Q: What chemical problem does this site on eukaryotic translation initiation factor 2D from Schizaphis graminum pose for a minibinder?

A: It mixes an exposed strand edge, which offers backbone hydrogen bonds, with nonpolar side chains set among many lysines. A binder has to accommodate all of these together. The structures and outcomes discussed here are computed predictions, not laboratory measurements.

Q: The target sequence is: MHRTEISVLNTDTKKNLKKKINNIEMTVNNRSGNKKVTLVNNLELYGVDVLKFSKECQHGVAASTTINDIPNAQNRQVQIQGSQVPFVYKLLTDQYKIPAKFIRGHETYIKKQKK

The starting binder, our first reference, is: SEDEGVLEFVIRFRYESSVTGEERTLPINVWIRYRRSDGRWRVVILMDPVEDPSLEVMITAEMPASLSRAEMLREAAALIEEGAEVLVEMVERQ

Co-folded model of the target and the binder:
Amino acid sequence: MHRTEISVLNTDTKKNLKKKINNIEMTVNNRSGNKKVTLVNNLELYGVDVLKFSKECQHGVAASTTINDIPNAQNRQVQIQGSQVPFVYKLLTDQYKIPAKFIRGHETYIKKQKK
Amino acid sequence: SEDEGVLEFVIRFRYESSVTGEERTLPINVWIRYRRSDGRWRVVILMDPVEDPSLEVMITAEMPASLSRAEMLREAAALIEEGAEVLVEMVERQ
């Protein structure tokens, strides 16, 4: 049995197996002055439709969103106006049901709020 | 909808230990997200042992959109078995 083979042949199934998994990353950056943006990386690695996800964020927090191409990356980044980590975390864990162990950035945000 | 979904469950994977020769059971968390769009199924499978979450595998697959959801999930079950065998190798290497 081949465990990491990529195939498009007999059933047109293409597959890939990874032992080192890139997590979904959430970060909040300062743009200028008091403006903040929330960046969400690696969503497409988890089968998330970033167009749909972006609209869900836009509607959920009433803020603009942008989908960014990342150089040398094979998946896109979602950018959300404002500091939106709690909303994004809840959306990913509750609606998308992604296990929390694969999502990073929530602990960093929580630590900042306690200070 | 028939075109997307998420499944979460635990399997109990039986195998013969390469270290002791005894039959062992490895409980494994499985998470599957699937979506049909743009002429294909896109499937993501995450697996980690219940008792050692420091280990994990991710399997991604694309399958023809002509497969029904049931047929696609049957193919995914074969991929889950492959992932379970990889996790067993990791556990046994300790």

Is the binder predicted to bind better with arginine in place of its Glu85?

A: No, about the same. Neither side chain at this helix position keeps a steady contact with the target, which probably explains why reversing the charge matters so little. Elsewhere, the binder's Glu56 loses touch with the target's Phe102. The reference stays.

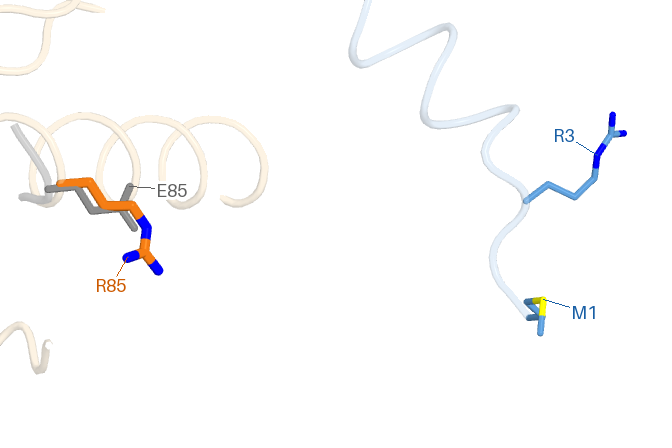
Arginine (orange) in place of the binder's Glu85 (gray), with the target's Met1 and Arg3 (blue). In every panel, a dashed line is a polar contact in that particular model; only those that persist from model to model count as bonds in the text.

Q: Should a variant with alanine in place of the binder's Arg93 bind more or less avidly than the reference?

A: About equally, by the prediction. Arg93, in the helix, lies near the target's Lys19, which is also positive, while alanine makes no lasting contact. Any repulsion relieved seems minor, perhaps because such flexible side chains can avoid each other. The swap is not kept.

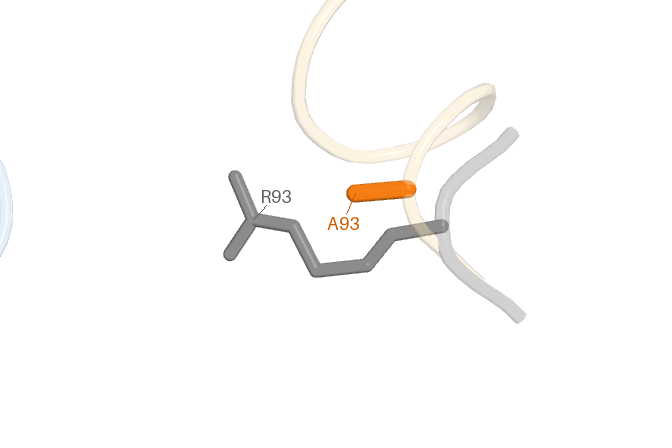
Alanine in place of the binder's Arg93, with no target residue near enough to show.

Q: What happens to predicted binding with tyrosine in place of the binder's Leu46?

A: It gets much weaker. Leu46, on the third strand, nestles against the target's Tyr46 and Phe102. The new tyrosine keeps Phe102 but trades the target's Tyr46 for Ile21 and Lys101. Among other rearrangements, Lys101 loses its backbone hydrogen bond with the binder's Pro53 and its salt bridge with the binder's Glu56. The ring may be too bulky here, and leucine stays.

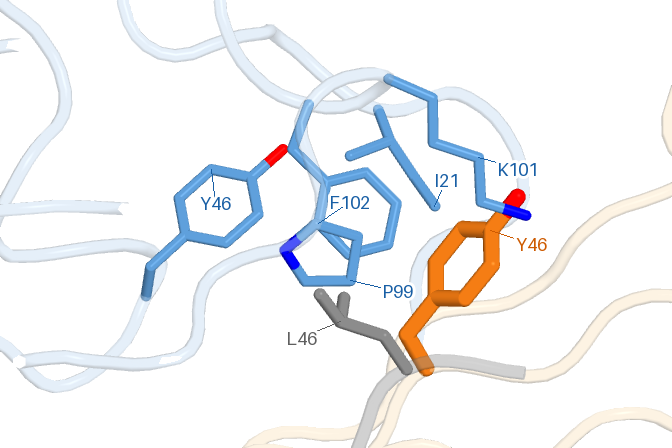
Tyrosine in place of the binder's Leu46, with the target's Ile21, Tyr46, Pro99, Lys101 and Phe102.

Q: Suppose the binder has asparagine in place of Glu89. Is that a predicted upgrade?

A: No, a downgrade, so it is dropped. Neither residue steadily touches the target, so direct contacts do not explain it. The binder's Val86, a helical turn away, does lose its hold on the target's Leu17 and Lys19. Asparagine suits helices poorly and may unsettle this stretch.

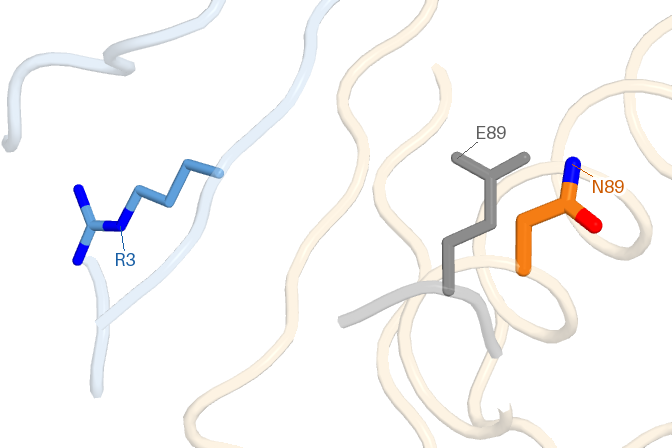
Asparagine in place of the binder's Glu89, with the target's Arg3.

Q: Does the modelled binding improve with aspartate in place of the binder's Trp31?

A: No, it is far worse. Trp31, on the second strand, hydrogen-bonds to the backbone of the target's Lys97 and lies against Lys97, Ile98 and Pro99. With aspartate, the binder cannot be placed reliably. A small, charged side chain offers neither the broad nonpolar face nor the ring's hydrogen-bond donor, and either loss could matter. Tryptophan remains.

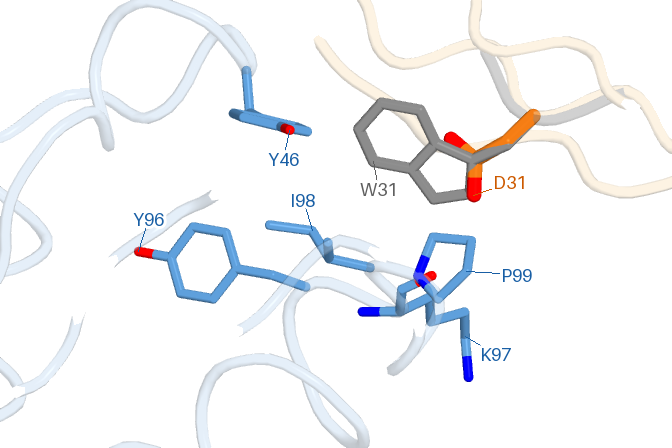
Aspartate in place of the binder's Trp31, overlaid on the earlier pose, with the target's Tyr46, Tyr96, Lys97, Ile98 and Pro99.

Q: With arginine in place of the binder's Pro64, is the expected grip tighter or looser than the reference's?

A: Much looser. Pro64, on the fourth strand, rests against the target's Asp12, whereas arginine only grazes the target's Thr11. The binder shifts and makes some new contacts, but its Met58 loses a backbone hydrogen bond to the target's Lys18, and its Val57 leaves the target's Leu17. Proline's rigidity may help keep the strand aligned, so a nearby acid is no guarantee that arginine will fit. The reference is unchanged.

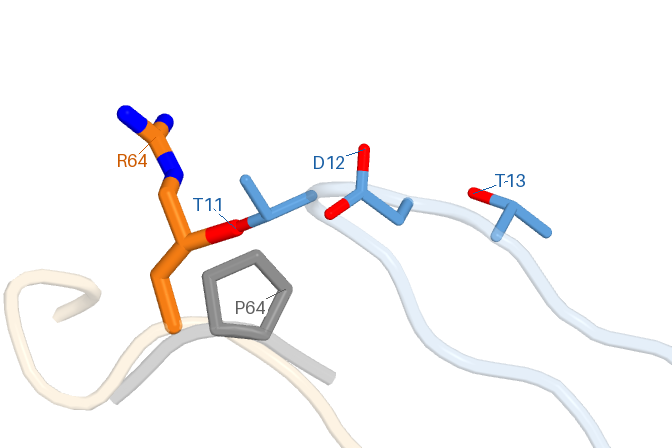
Arginine in place of the binder's Pro64, with the target's Thr11, Asp12 and Thr13.

Q: What does phenylalanine in place of the binder's Leu46 do to predicted binding?

A: It weakens it sharply. Leucine's fit against the target's Tyr46 and Phe102 gives way to a complex with no dependable arrangement. Phenylalanine lacks tyrosine's hydroxyl and also fares badly, which suggests that the bulk or shape of the ring is the trouble. Leucine stays again.

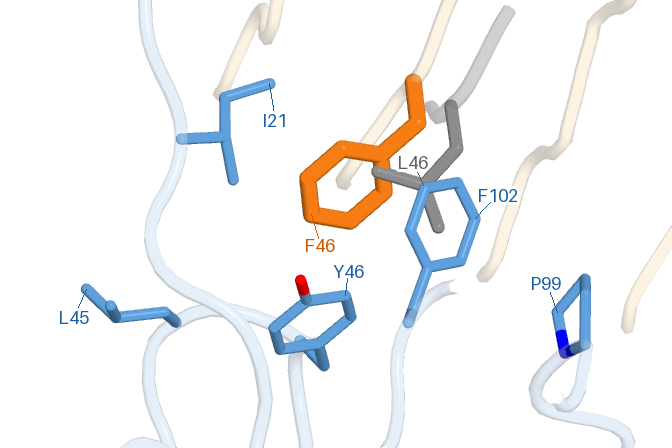
Phenylalanine in place of the binder's Leu46, with the target's Ile21, Leu45, Tyr46, Pro99 and Phe102.

Q: Would glutamine in place of the binder's Thr60 count as an upgrade in the predictions?

A: Yes, an upgrade. Thr60, on the fourth strand, pairs backbone to backbone with the target's Asn16. Glutamine preserves that pairing and adds a hydrogen bond to the backbone of the target's Leu45. Its longer reach plausibly helps in this design, and the variant becomes the reference.

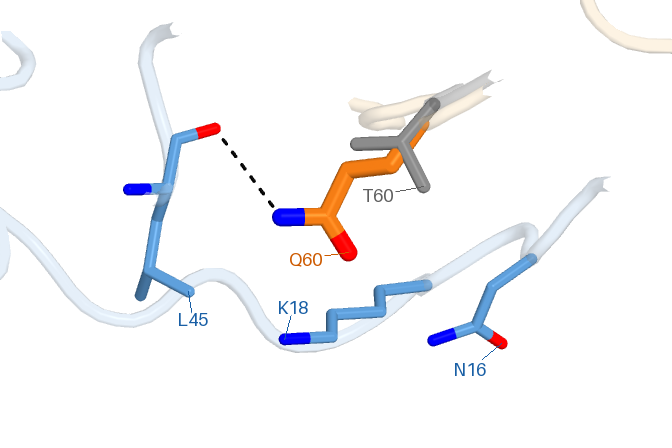
Glutamine in place of the binder's Thr60, with the target's Asn16, Lys18 and Leu45.

Q: Is binding predicted to be better with aspartate in place of the binder's Glu56?

A: No, worse. From its loop, Glu56 touches the target's Ile21 and Phe102 and forms a salt bridge with Lys101. Aspartate keeps the touches but loses the bridge, probably because it is one carbon shorter. The binder's Gln60 gains a hydrogen bond to the target's Asn16, apparently without making up the difference. Glutamate is retained.

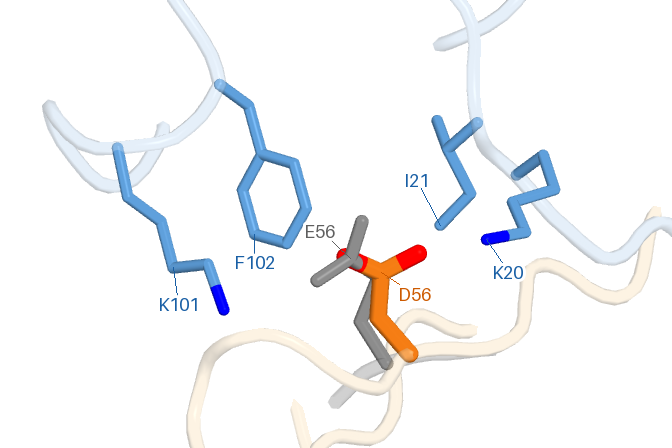
Aspartate in place of the binder's Glu56, with the target's Lys20, Ile21, Lys101 and Phe102.

Q: Should tryptophan in place of the binder's Asp48 make it bind more or less avidly than the reference?

A: More avidly, according to the prediction. Asp48, on the third strand, forms a salt bridge with the target's Lys101 in the starting design but hardly reaches it in the current reference. Tryptophan spreads over the target's Pro99, Lys101 and Phe102, while the binder's Glu56 lets go of Phe102. Covering this patch likely pays because even lysine has a nonpolar stem for a ring to lie against. This variant, with Gln60 and Trp48, is the new reference.

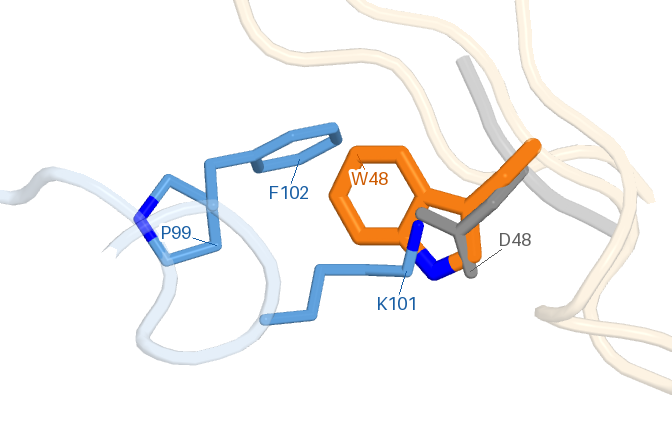
Tryptophan in place of the binder's Asp48, with the target's Pro99, Lys101 and Phe102.

Q: What happens to computed binding on going back to threonine in place of the binder's Gln60?

A: It is roughly unchanged. The backbone pairing with the target's Asn16 survives, while the hydrogen bond to the target's Leu45 disappears, as does the contact between the binder's Met63 and the target's Thr13. Glutamine's earlier advantage is not evident here, perhaps because it matters less once Trp48 is present. The reference keeps Gln60.

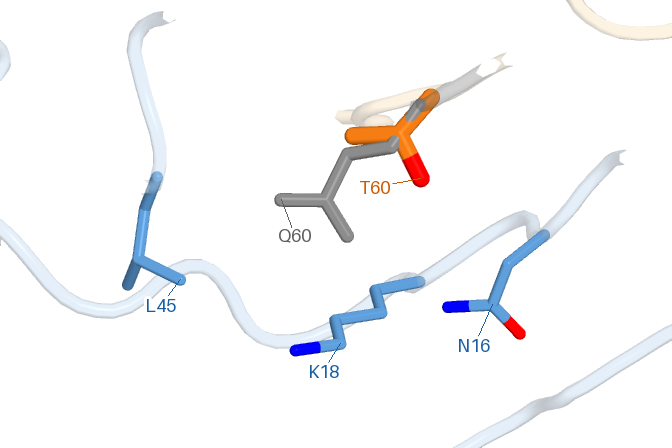
Threonine in place of the binder's Gln60, with the target's Asn16, Lys18 and Leu45.

Q: Suppose the binder has glutamate in place of Trp48. Is that expected to be an upgrade?

A: No, a large downgrade. Glutamate forms a salt bridge with the target's Lys101 but gives up tryptophan's coverage of Pro99, Lys101 and Phe102. The binder's Arg35 also gains a hydrogen bond to the backbone of the target's Gly47. With both acids trailing tryptophan, burying this surface seems worth more than pairing charges here. Trp48 stays.

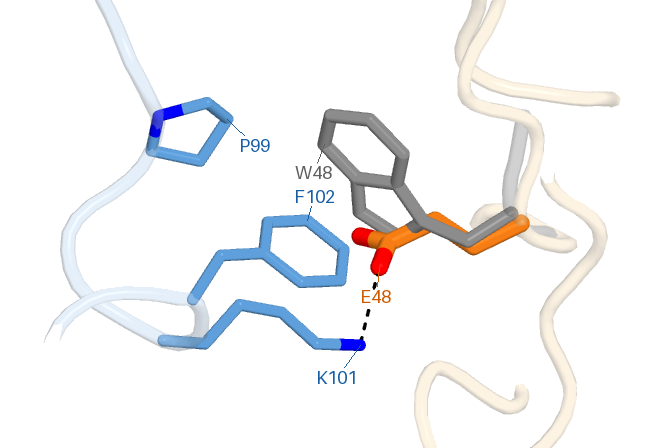
Glutamate in place of the binder's Trp48, with the target's Pro99, Lys101 and Phe102.

Q: Is the binder predicted to do better with leucine in place of its Glu62?

A: No, far worse. Glu62, on the fourth strand, shares a backbone hydrogen bond with the target's Lys14, and the leucine variant has no trustworthy placement. Leucine has the same backbone groups, so that contact does not explain the result. Losing a negative charge beside a lysine-rich strand is one possibility. The swap is discarded.

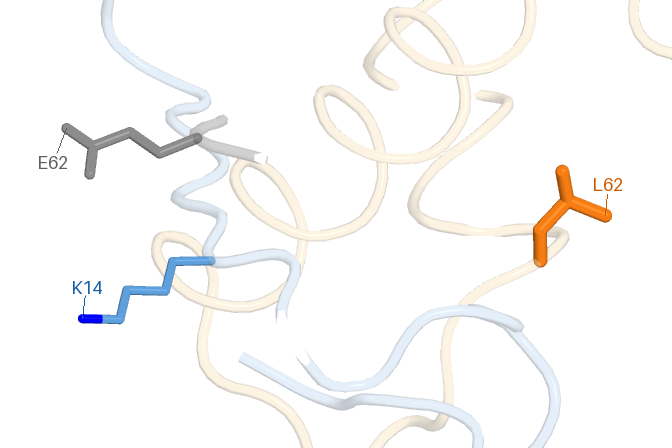
Leucine in place of the binder's Glu62, overlaid on the earlier pose, with the target's Lys14.

Q: Does methionine in place of the binder's Leu79 give tighter or looser modelled binding than the reference?

A: Neither, it is about equal. Both side chains reach from the helix to the target's Lys15, and either seems adequate against its stem. Nearby, the binder's Ile59 takes over from its Ala61 in touching Lys15, and contacts with the target's Asn10 and Thr13 lapse. The reference keeps leucine.

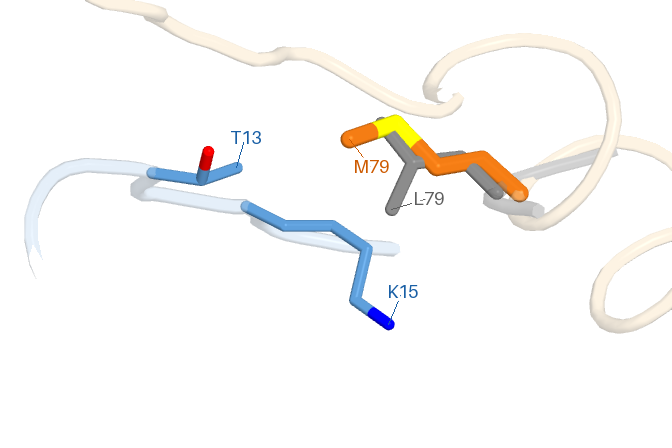
Methionine in place of the binder's Leu79, with the target's Thr13 and Lys15.

Q: What happens to predicted binding with methionine in place of the binder's Ile59?

A: Nothing really. Either residue on this part of the fourth strand sits against the target's Leu17, suggesting that the spot accepts both branched and unbranched nonpolar side chains. Isoleucine remains.

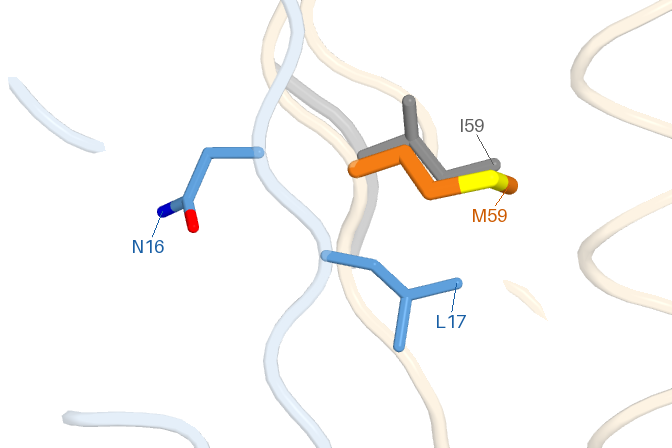
Methionine in place of the binder's Ile59, with the target's Asn16 and Leu17.

Q: Would tyrosine in place of the binder's Met58 be a predicted upgrade?

A: No, more of a wash. Both residues pair with the backbone of the target's Lys18 and lean on Lys18 and Ile21. Tyrosine gives up methionine's contact with the target's Tyr46 and hydrogen-bonds to the backbone of the target's Leu45, a bond the binder's Gln60 loses. The binder's Trp31 and Arg33 pick up contacts with the target's Tyr46, so gains and losses may simply cancel. Methionine stays.

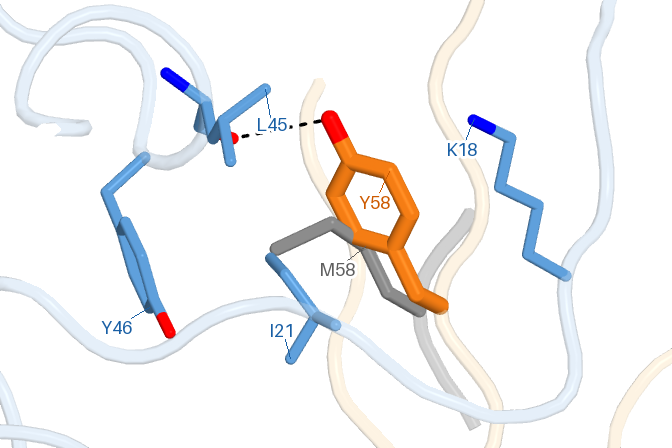
Tyrosine in place of the binder's Met58, with the target's Lys18, Ile21, Leu45 and Tyr46.

Q: Is binding expected to improve with histidine in place of the binder's Met63?

A: No, it is about the same. Met63, on the fourth strand, rests on the target's Thr13, while histidine only brushes Asp12 and Thr13. The binder's Glu75 also slips away from the target's Asn10. These peripheral contacts appear to contribute little, and the swap is not adopted.

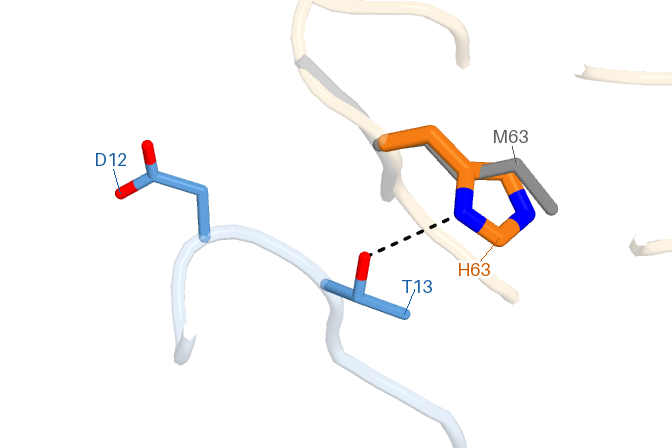
Histidine in place of the binder's Met63, with the target's Asp12 and Thr13.

Q: Which design comes out best overall?

A: The one with tryptophan in place of Asp48 and glutamine in place of Thr60. It is predicted to bind far better than the starting design, with a confidently modelled interface.

Its sequence is: SEDEGVLEFVIRFRYESSVTGEERTLPINVWIRYRRSDGRWRVVILMWPVEDPSLEVMIQAEMPASLSRAEMLREAAALIEEGAEVLVEMVERQ

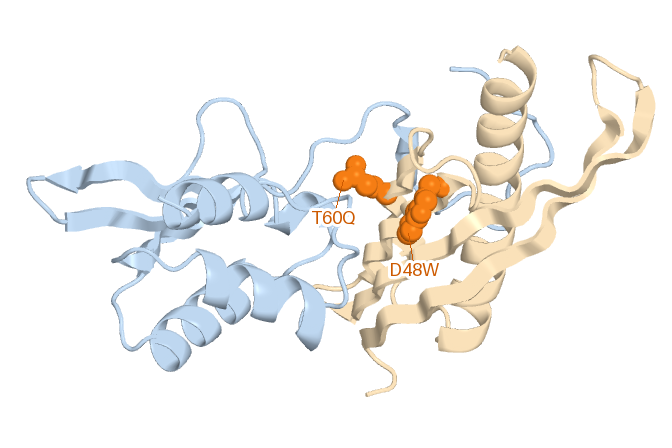
The final complex, with the target pale blue, the binder pale orange and the side chains that differ from the start as orange spheres.

Q: What does this target want from a binder?

A: The predictions favor a binder strand that pairs with the target's backbone at Lys14, Asn16 and Lys18, through binder positions 62, 60 and 58. Along that strand, they favor keeping Glu62 and Pro64. Position 58 accepts methionine or tyrosine, position 59 isoleucine or methionine, and glutamine's edge over threonine at 60 depends on its surroundings.

Beside the strand, they favor well-fitted nonpolar cover for the target's Tyr46, Ile98, Pro99 and Phe102, supplied by the binder's Trp31, Leu46 and Trp48. The binder's Glu56 supplies an acid long enough to reach the target's Lys101.

The binder's helix tolerates the swaps at 79, 85 and 93 without predicted gain. The changes to avoid are aromatic rings at 46, acids at 31 or 48, a shorter acid at 56, leucine at 62, arginine at 64 and asparagine at 89.